Binder side chains at an acidic surface of a BrnT family toxin

The target is a bacterial toxin of the BrnT family. Its site spans strands and loops, mixing acidic side chains with exposed hydrophobic ones, and a 94-residue minibinder meets it through helices 2 and 3 and their connecting loop. All structures and outcomes here are computed predictions, with no measurements behind them.

Target sequence: MEIEFDPAKDATNFAKHGVSLQAANVFDWDTAFEREDDRFDYGEIRIVALGLIGDHVHVLVFTEGSHDDAIRAISLRPAEKHEVRFYYGQV

Starting binder: GRAFARYLAREVQGRFLPGYSLADLEEIAYKLGARYARIADHLSEEAARWSVKRHTKRLVKEYFGDVDPDAVEGMFKFVYEELKARHEYEKRLR

Predicted starting complex, target first:
């Protein structure tokens, strides 16, 4: 699975959250939770994933990439305390 | 759980991936089943299918490297339909 992103979005994400979108390449999918982000009509499927990068829970927002084996990362940030609690409270 | 993963692994090996480790296929099937349980009630059918597709391809590559894409596609379709059918059956028992 290839991770694509817009370099301008990456710069904005880093300025805002201190995390590069490149870090999505080491996101732990095996234990990740996914939900659909349908708060708006984005004109595309948007997935919010809650998962580990290293020892820290992160929130990755992504959509379809340019080809079948790619996703496009939209934002990546450290999880907030309530999201960390949700992640570790999964059974 | 493990019994269903073992069933899926045997069917996948016989139908799509002859000569591939049954133990590794069981682990892949178990991970896909655990994933489906986490996402099935939180994604539309289209999004859930896409999640299973992405992660079938990811796990097959992780365990076996490059595999015939047609075999992986067949595995994905079979596994997704089996996971969906089992999930629907389990919901009716509640």
């Amino acid at each position: 699975m290839e991770i694509e992103f817009d370099p301008a979005k990456d710069a904005t994400n880093f300025a805002k959250h201190g995390v590069s979108l490149q870090a999505a390449n080491v996101f732990d999918w095996d234990t990740a939770f996914e939900r659909e982000d349908d708060r708006f009509d984005y004109g595309e499927i948007r997935i919010v994933a809650l998962g580990l990068i290293g020892d820290h829970v992160h929130v990755l927002v992504f959509t379809e990439g340019s080809h079948d084996d790619a996703i496009r990362a939209i934002s990546l940030r450290p999880a907030e305390k309530h999201e960390v609690r949700f992640y570790y409270g999964q059974v | 759980g493990r019994a269903f993963a073992r069933y899926l692994a045997r069917e996948v090996q016989g139908r799509f991936l002859p000569g591939y480790s049954l133990a590794d296929l069981e682990e892949i099937a178990y991970k896909l089943g655990a994933r489906y349980a986490r996402i099935a009630d939180h994604l539309s059918e289209e999004a859930a299918r896409w999640s299973v597709k992405r992660h079938t391809k990811r796990l097959v590559k992780e365990y076996f490297g490059d595999v015939d894409p047609d075999a992986v596609e067949g595995m994905f379709k079979f596994v997704y339909e089996e996971l969906k059918a089992r999930h629907e059956y389990e919901k009716r028992l509640r």

Each trial modifies the parent sequence, meaning the best design so far. Residues belong to the binder unless marked as the target's.

1. According to the prediction, Lys57→Glu/Arg58→Gly binds far worse than the parent sequence. In helix 3, Lys57 pairs with target Asp68 and Asp69, while Arg58 pairs with target Asp30 and rests on target Trp29. The variant has no reliable pose, but charge repulsion, lost packing and a helix-loosening glycine are plausible causes.

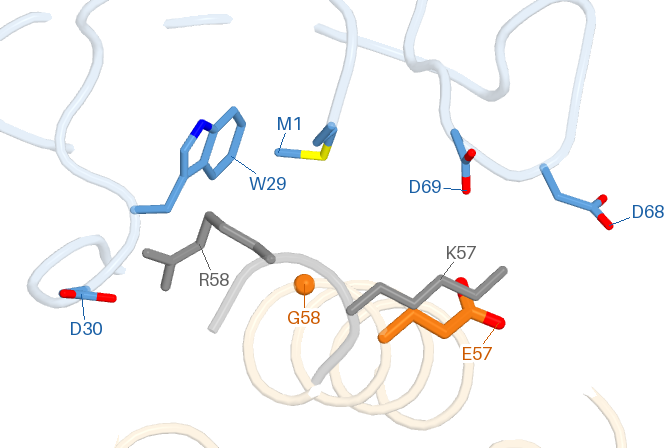
Lys57→Glu/Arg58→Gly near target Trp29, Asp30, Asp68 and Asp69, with old side chains gray, new ones orange and target residues blue. Dashes in these pictures mark polar contacts in a single prediction; a bond that most other predictions lack is treated as absent in the text.

2. If His42→Phe/Leu43→Lys/Arg58→Lys is introduced, binding is expected to weaken. In the loop, Phe42 reaches target Glu34 and Ile47 but loses the backbone hydrogen bond to target Glu36. Lys43 trades packing for polar bonds to target Glu36 and Asp38. Lys58 preserves arginine's contacts, so the cost may lie in the loop, or in salt bridges lost by Lys31 and Arg35.

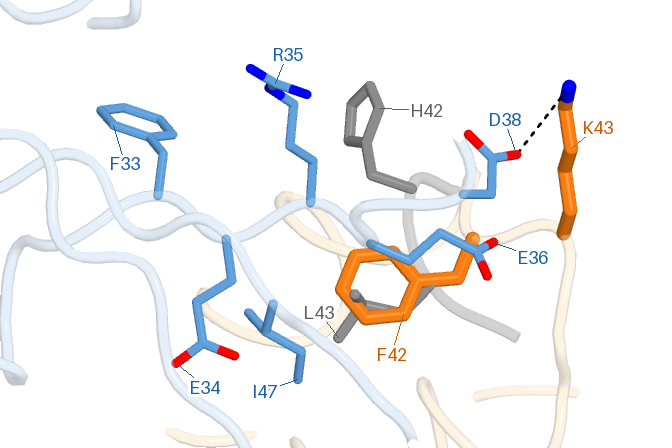
His42→Phe/Leu43→Lys beside target Glu34, Arg35, Glu36 and Asp38.

3. The modelled interface for Lys31→Tyr/His42→Leu/Arg58→Phe is far worse than that of the parent sequence. No dependable placement emerges. Lys31 and Arg58 both form salt bridges with target Asp30, and aromatic replacements probably leave that acid without a partner.

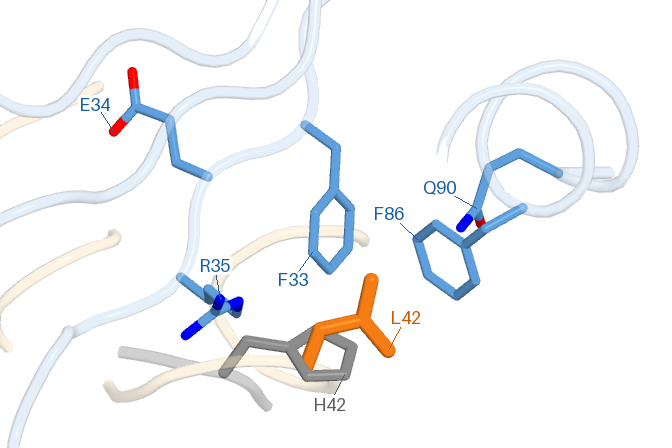
His42→Leu, overlaid on the earlier pose, near target Phe33, Glu34 and Arg35.

4. The predicted effect of His55→Trp/Lys57→His is much weaker binding. His55 lies against target Trp29 and hydrogen-bonds to target Glu34. Tryptophan may be too bulky there, and histidine at 57 is mostly uncharged, but the pose is too uncertain to settle the cause.

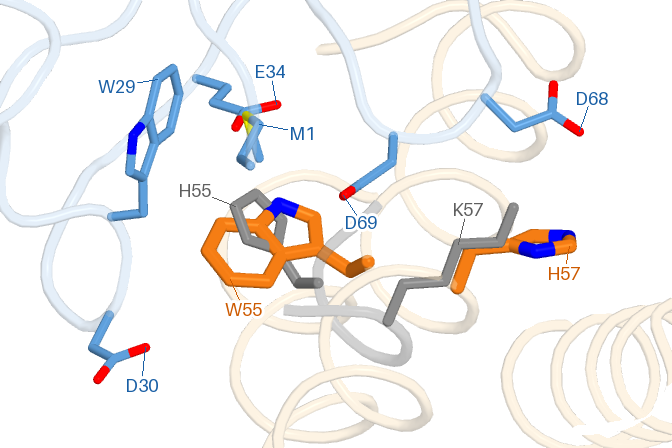
His55→Trp/Lys57→His with target Trp29, Glu34, Asp68 and Asp69.

5. Set against the parent sequence, Arg38→Trp/Arg58→Tyr is a far weaker predicted binder. Arg38, in helix 2, hydrogen-bonds to the backbone of target Asp30 and Ala32. The variant finds no convincing position, perhaps because rings can reproduce neither that pair of bonds nor the Arg58 salt bridge.

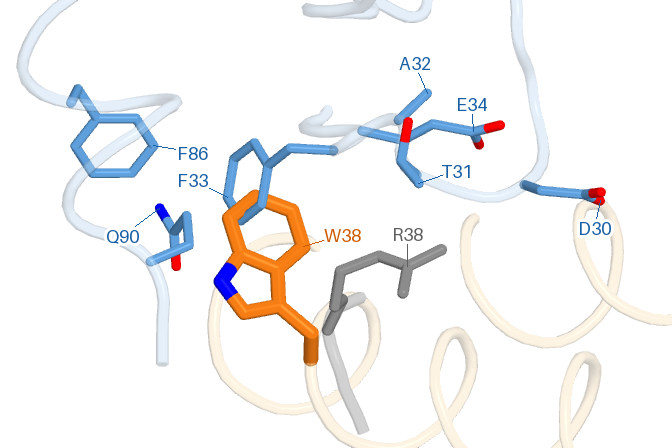
Arg38→Trp, overlaid on the earlier pose, near target Asp30, Thr31 and Ala32.

6. The prediction has Arg38→Val/Glu46→Trp binding far worse. Glu46 touches target Ile45 and sits near target Glu64, so removing its charge looks reasonable. Valine, however, cannot make the side-chain hydrogen bonds of Arg38. Without a trustworthy pose, neither change can be singled out.

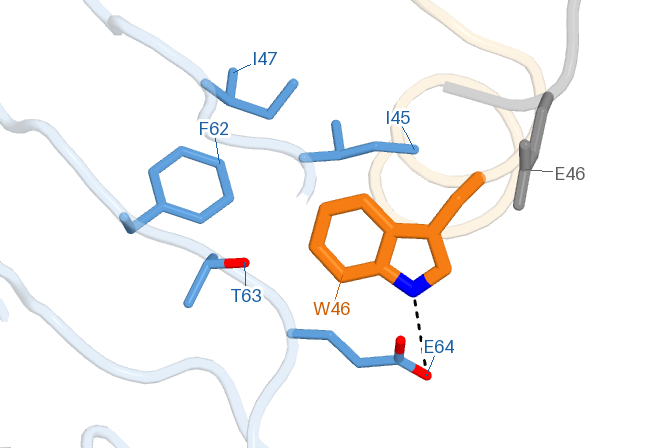
Glu46→Trp near target Ile45, Ile47 and Glu64.

7. With Trp50→Phe/Lys57→Val, the computed verdict is impaired binding. Trp50 covers target Ile47, Phe62, Thr63, Glu64 and Ile71, and the smaller ring misses the last of these. Val57 replaces salt bridges with packing, while Lys61 picks up target Asp69. Reduced coverage of the hydrophobic patch may be responsible.

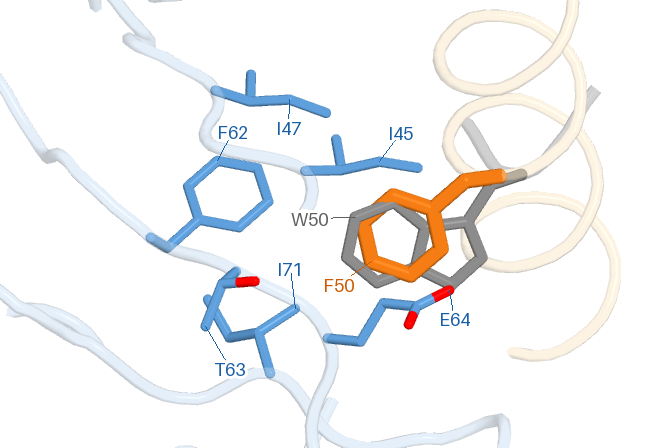
Trp50→Phe with target Ile47, Phe62 and Ile71.

8. The interface predicted for Arg35→Ile/Lys57→Ile is far better, and both changes enter the parent sequence. Arg35 gives up bonds to target Glu34 and the backbone of target Trp29, leaving an isoleucine that only grazes the surface. Ile57 lies against target Asp68 and Asp69, and Lys61 pairs with the latter. Less crowding of positive charges might help, but the contacts do not readily explain so large a gain.

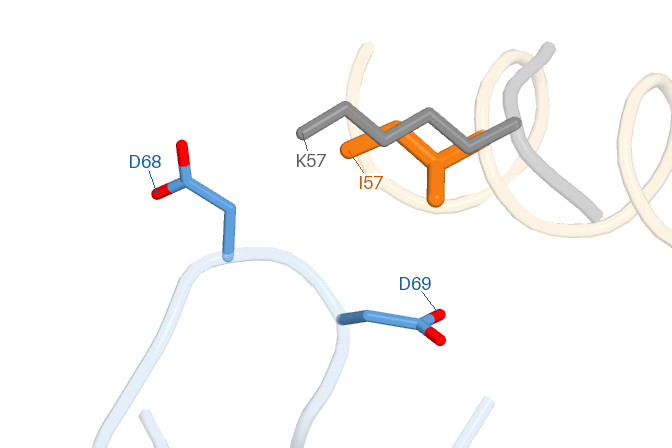
Lys57→Ile beside target Asp68 and Asp69.

9. The expected effect of Arg38→Asn/Glu46→Leu is much weaker binding. Leu46 still touches target Ile45, whereas Asn38 retains only target Phe33 and loses the bonds to the target backbone. This suggests that position 38 needs arginine's reach as well as its polarity.

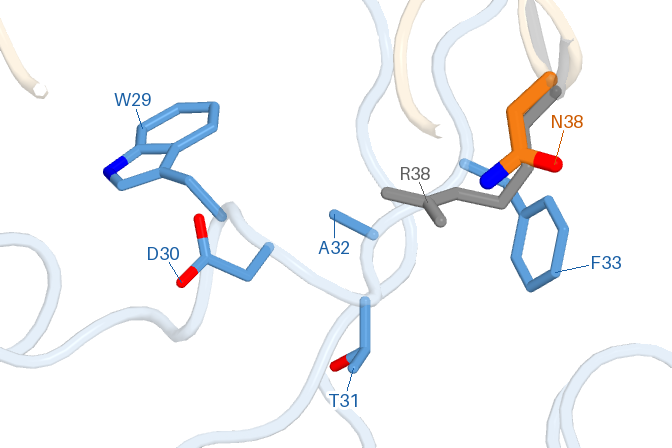
Arg38→Asn with target Asp30, Thr31, Ala32 and Phe33.

10. Compared with the parent sequence, Leu43→Tyr/Arg54→Ile/Ile57→Tyr is modelled as a far weaker binder. Tyr43 adds hydrogen bonds to the backbone of target Glu34 and Arg35. Ile54 finds new packing but forfeits the salt bridge to target Glu34, and Tyr57 keeps only target Asp68. Arg38 also loses its bond to target Asp30, so the added contacts apparently displace more useful ones.

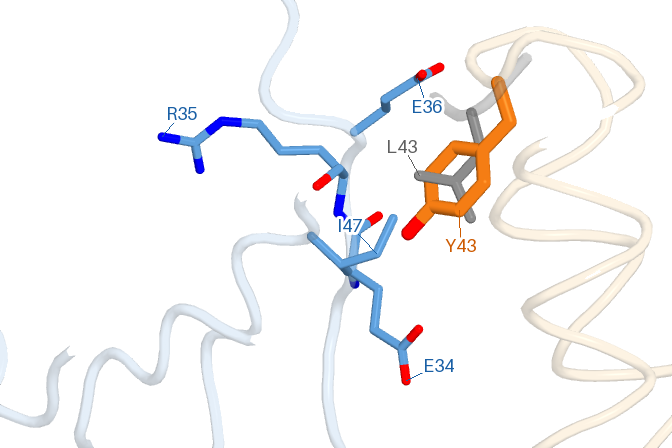
Leu43→Tyr among target Glu34, Arg35, Glu36 and Ile47.

11. By the prediction, Ile39→Tyr/Lys53→Asn binds far worse. Tyr39 gains contact with target Phe33 and hydrogen-bonds to target Glu34, while Leu43 and Ser51 lose their hold on that glutamate. Asn53 makes no lasting contact where lysine pairs with target Asp68. Either the bulky ring or the missing charge could be responsible.

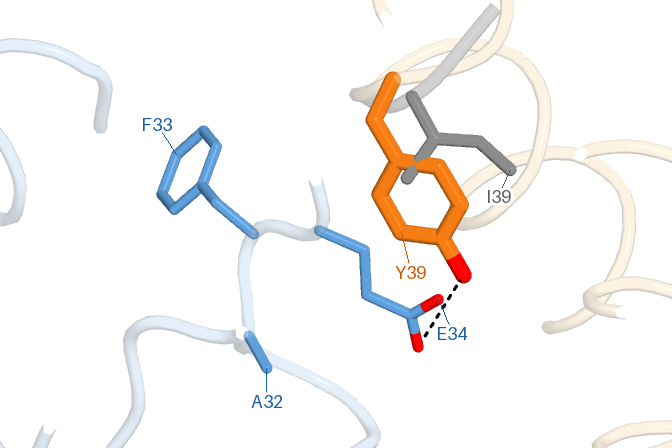
Ile39→Tyr near target Ala32, Phe33 and Glu34.

12. If His42→Tyr/Ser51→Ala/His55→Gln is introduced, predicted binding improves, and all three changes carry forward. Tyr42 only brushes the target. Ala51 and Gln55 give up hydrogen bonds to target Glu34, though Gln55 stays against target Trp29. The contacts leave the gain unexplained, although alanine and glutamine generally suit helices well.

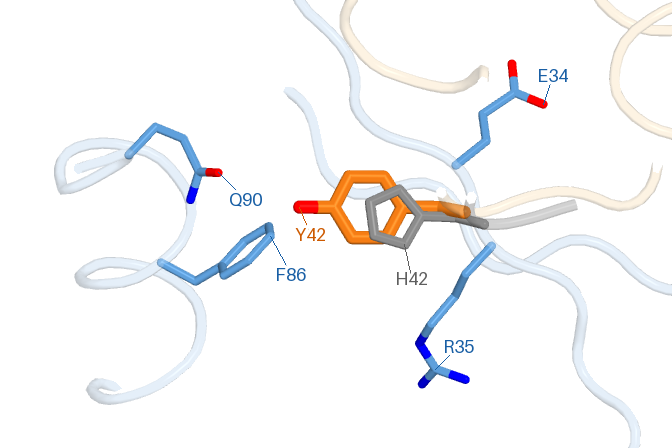
His42→Tyr near target Glu34, Arg35, Phe86 and Gln90.

13. The computed interface for Ile39→Phe/Arg54→Pro is far worse than that of the parent sequence. The variant cannot be placed reliably. Proline probably disrupts helix 3, besides removing a side chain that pairs with target Glu34 and leans on target Phe62.

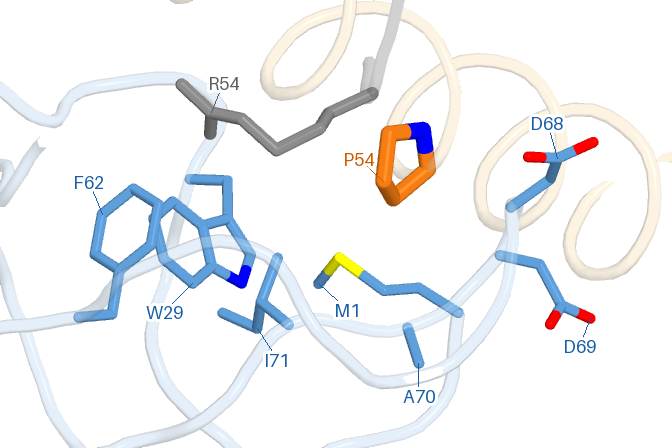
Arg54→Pro with target Met1, Phe62 and Ile71.

14. The predicted result of Leu43→Lys/Leu59→Gly is much weaker binding. Leu43 lies along target Glu34, Arg35 and Glu36, whereas lysine merely skims target Asp38. Leu59 hardly meets the target, so any harm from glycine more likely comes through a less stable helix.

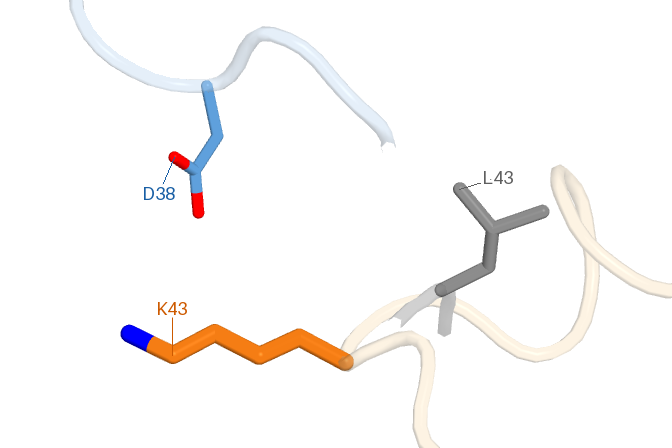
Leu43→Lys near target Asp38, with the old binder overlaid on the new pose.

15. Set against the parent sequence, Ile39→Asn/Leu43→Met is a stronger predicted binder, and both changes are kept. Asn39 adds contact with target Phe33 and a hydrogen bond to the backbone of target Glu34. Met43 touches only that glutamate, while Tyr42 gains a backbone bond to target Glu36. Better pairing along this target strand is a plausible explanation.

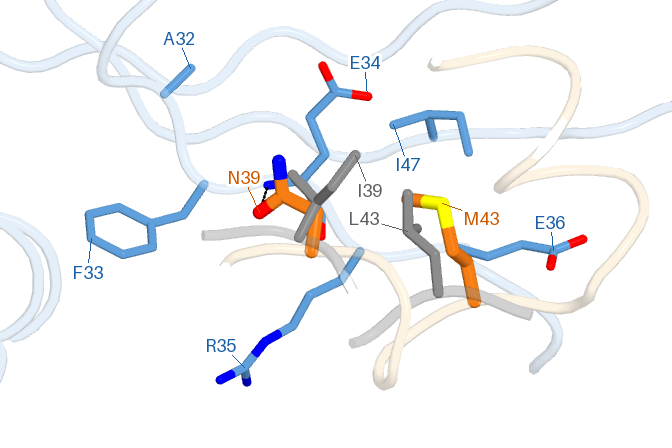
Ile39→Asn/Leu43→Met along target Phe33, Glu34, Arg35 and Glu36.

16. According to the prediction, Ile35→Phe/Asn39→Ile binds worse. Phe35 reaches target Glu34, but Ile39 loses the bond to that residue's backbone, and neither it nor Arg38 now rests on target Phe33. This fits a useful role for Asn39 without isolating it.

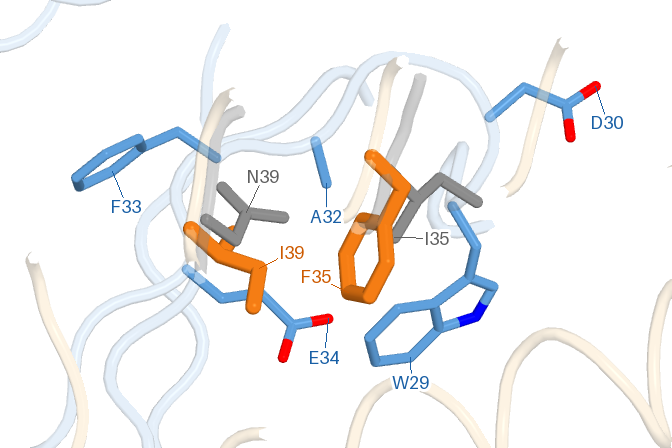
Ile35→Phe/Asn39→Ile near target Trp29, Phe33 and Glu34.

17. With Tyr42→Glu/Gln55→Arg, the expected verdict is greatly impaired binding. Glu42 loses the packing on target Arg35 and the backbone bond to target Glu36, whose charge may repel it. Arg55 bonds to the backbone of target Trp29, but Lys31 and Arg38 both lose their bonds to target Asp30.

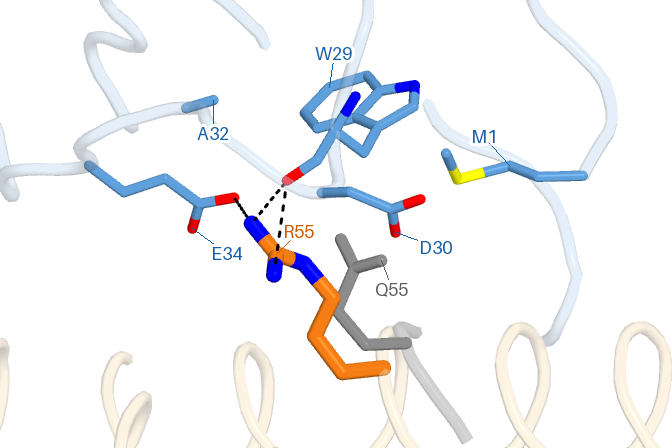
Gln55→Arg with target Trp29, Asp30 and Glu34.

The best design overall comes from trial 15. It carries Arg35→Ile/Ile39→Asn/His42→Tyr/Leu43→Met/Ser51→Ala/His55→Gln/Lys57→Ile, has a confidently modelled interface and is predicted to bind far better than the start.

Final binder: GRAFARYLAREVQGRFLPGYSLADLEEIAYKLGAIYARNADYMSEEAARWAVKRQTIRLVKEYFGDVDPDAVEGMFKFVYEELKARHEYEKRLR

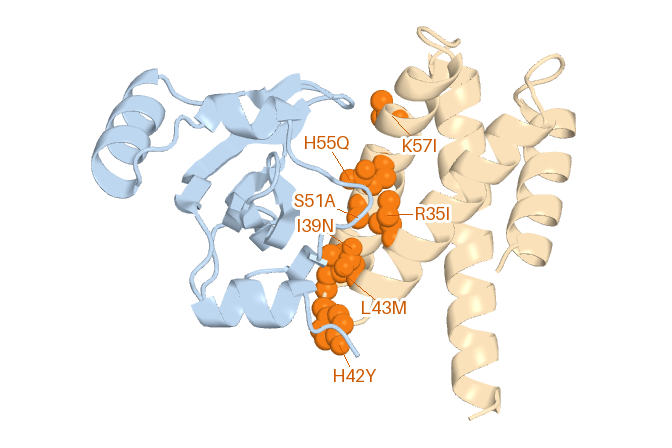
The final complex, with the target pale blue, the binder pale orange and side chains that differ from the start as orange spheres.

The predictions favor positive side chains placed at the target's acids: Lys31 and Arg58 at target Asp30, Arg54 at target Glu34, Lys53 at target Asp68 and Lys61 at target Asp69. They also favor hydrogen bonds to the target backbone, from a long Arg38, a compact Asn39 and the main chain of Tyr42. For packing, they prefer a large Trp50 over the hydrophobic patch, a flexible nonpolar Met43, and Ile57 against the target's acidic loop, accompanied by uncharged Ile35, Ala51 and Gln55.

Because every trial combines changes, these individual preferences remain inferences. On that footing, the predictions argue against replacing Arg38 or Arg54, removing the charge at 58, and placing acids at 42 or 57, lysine at 43, aromatic rings at 39, or glycine or proline in helix 3.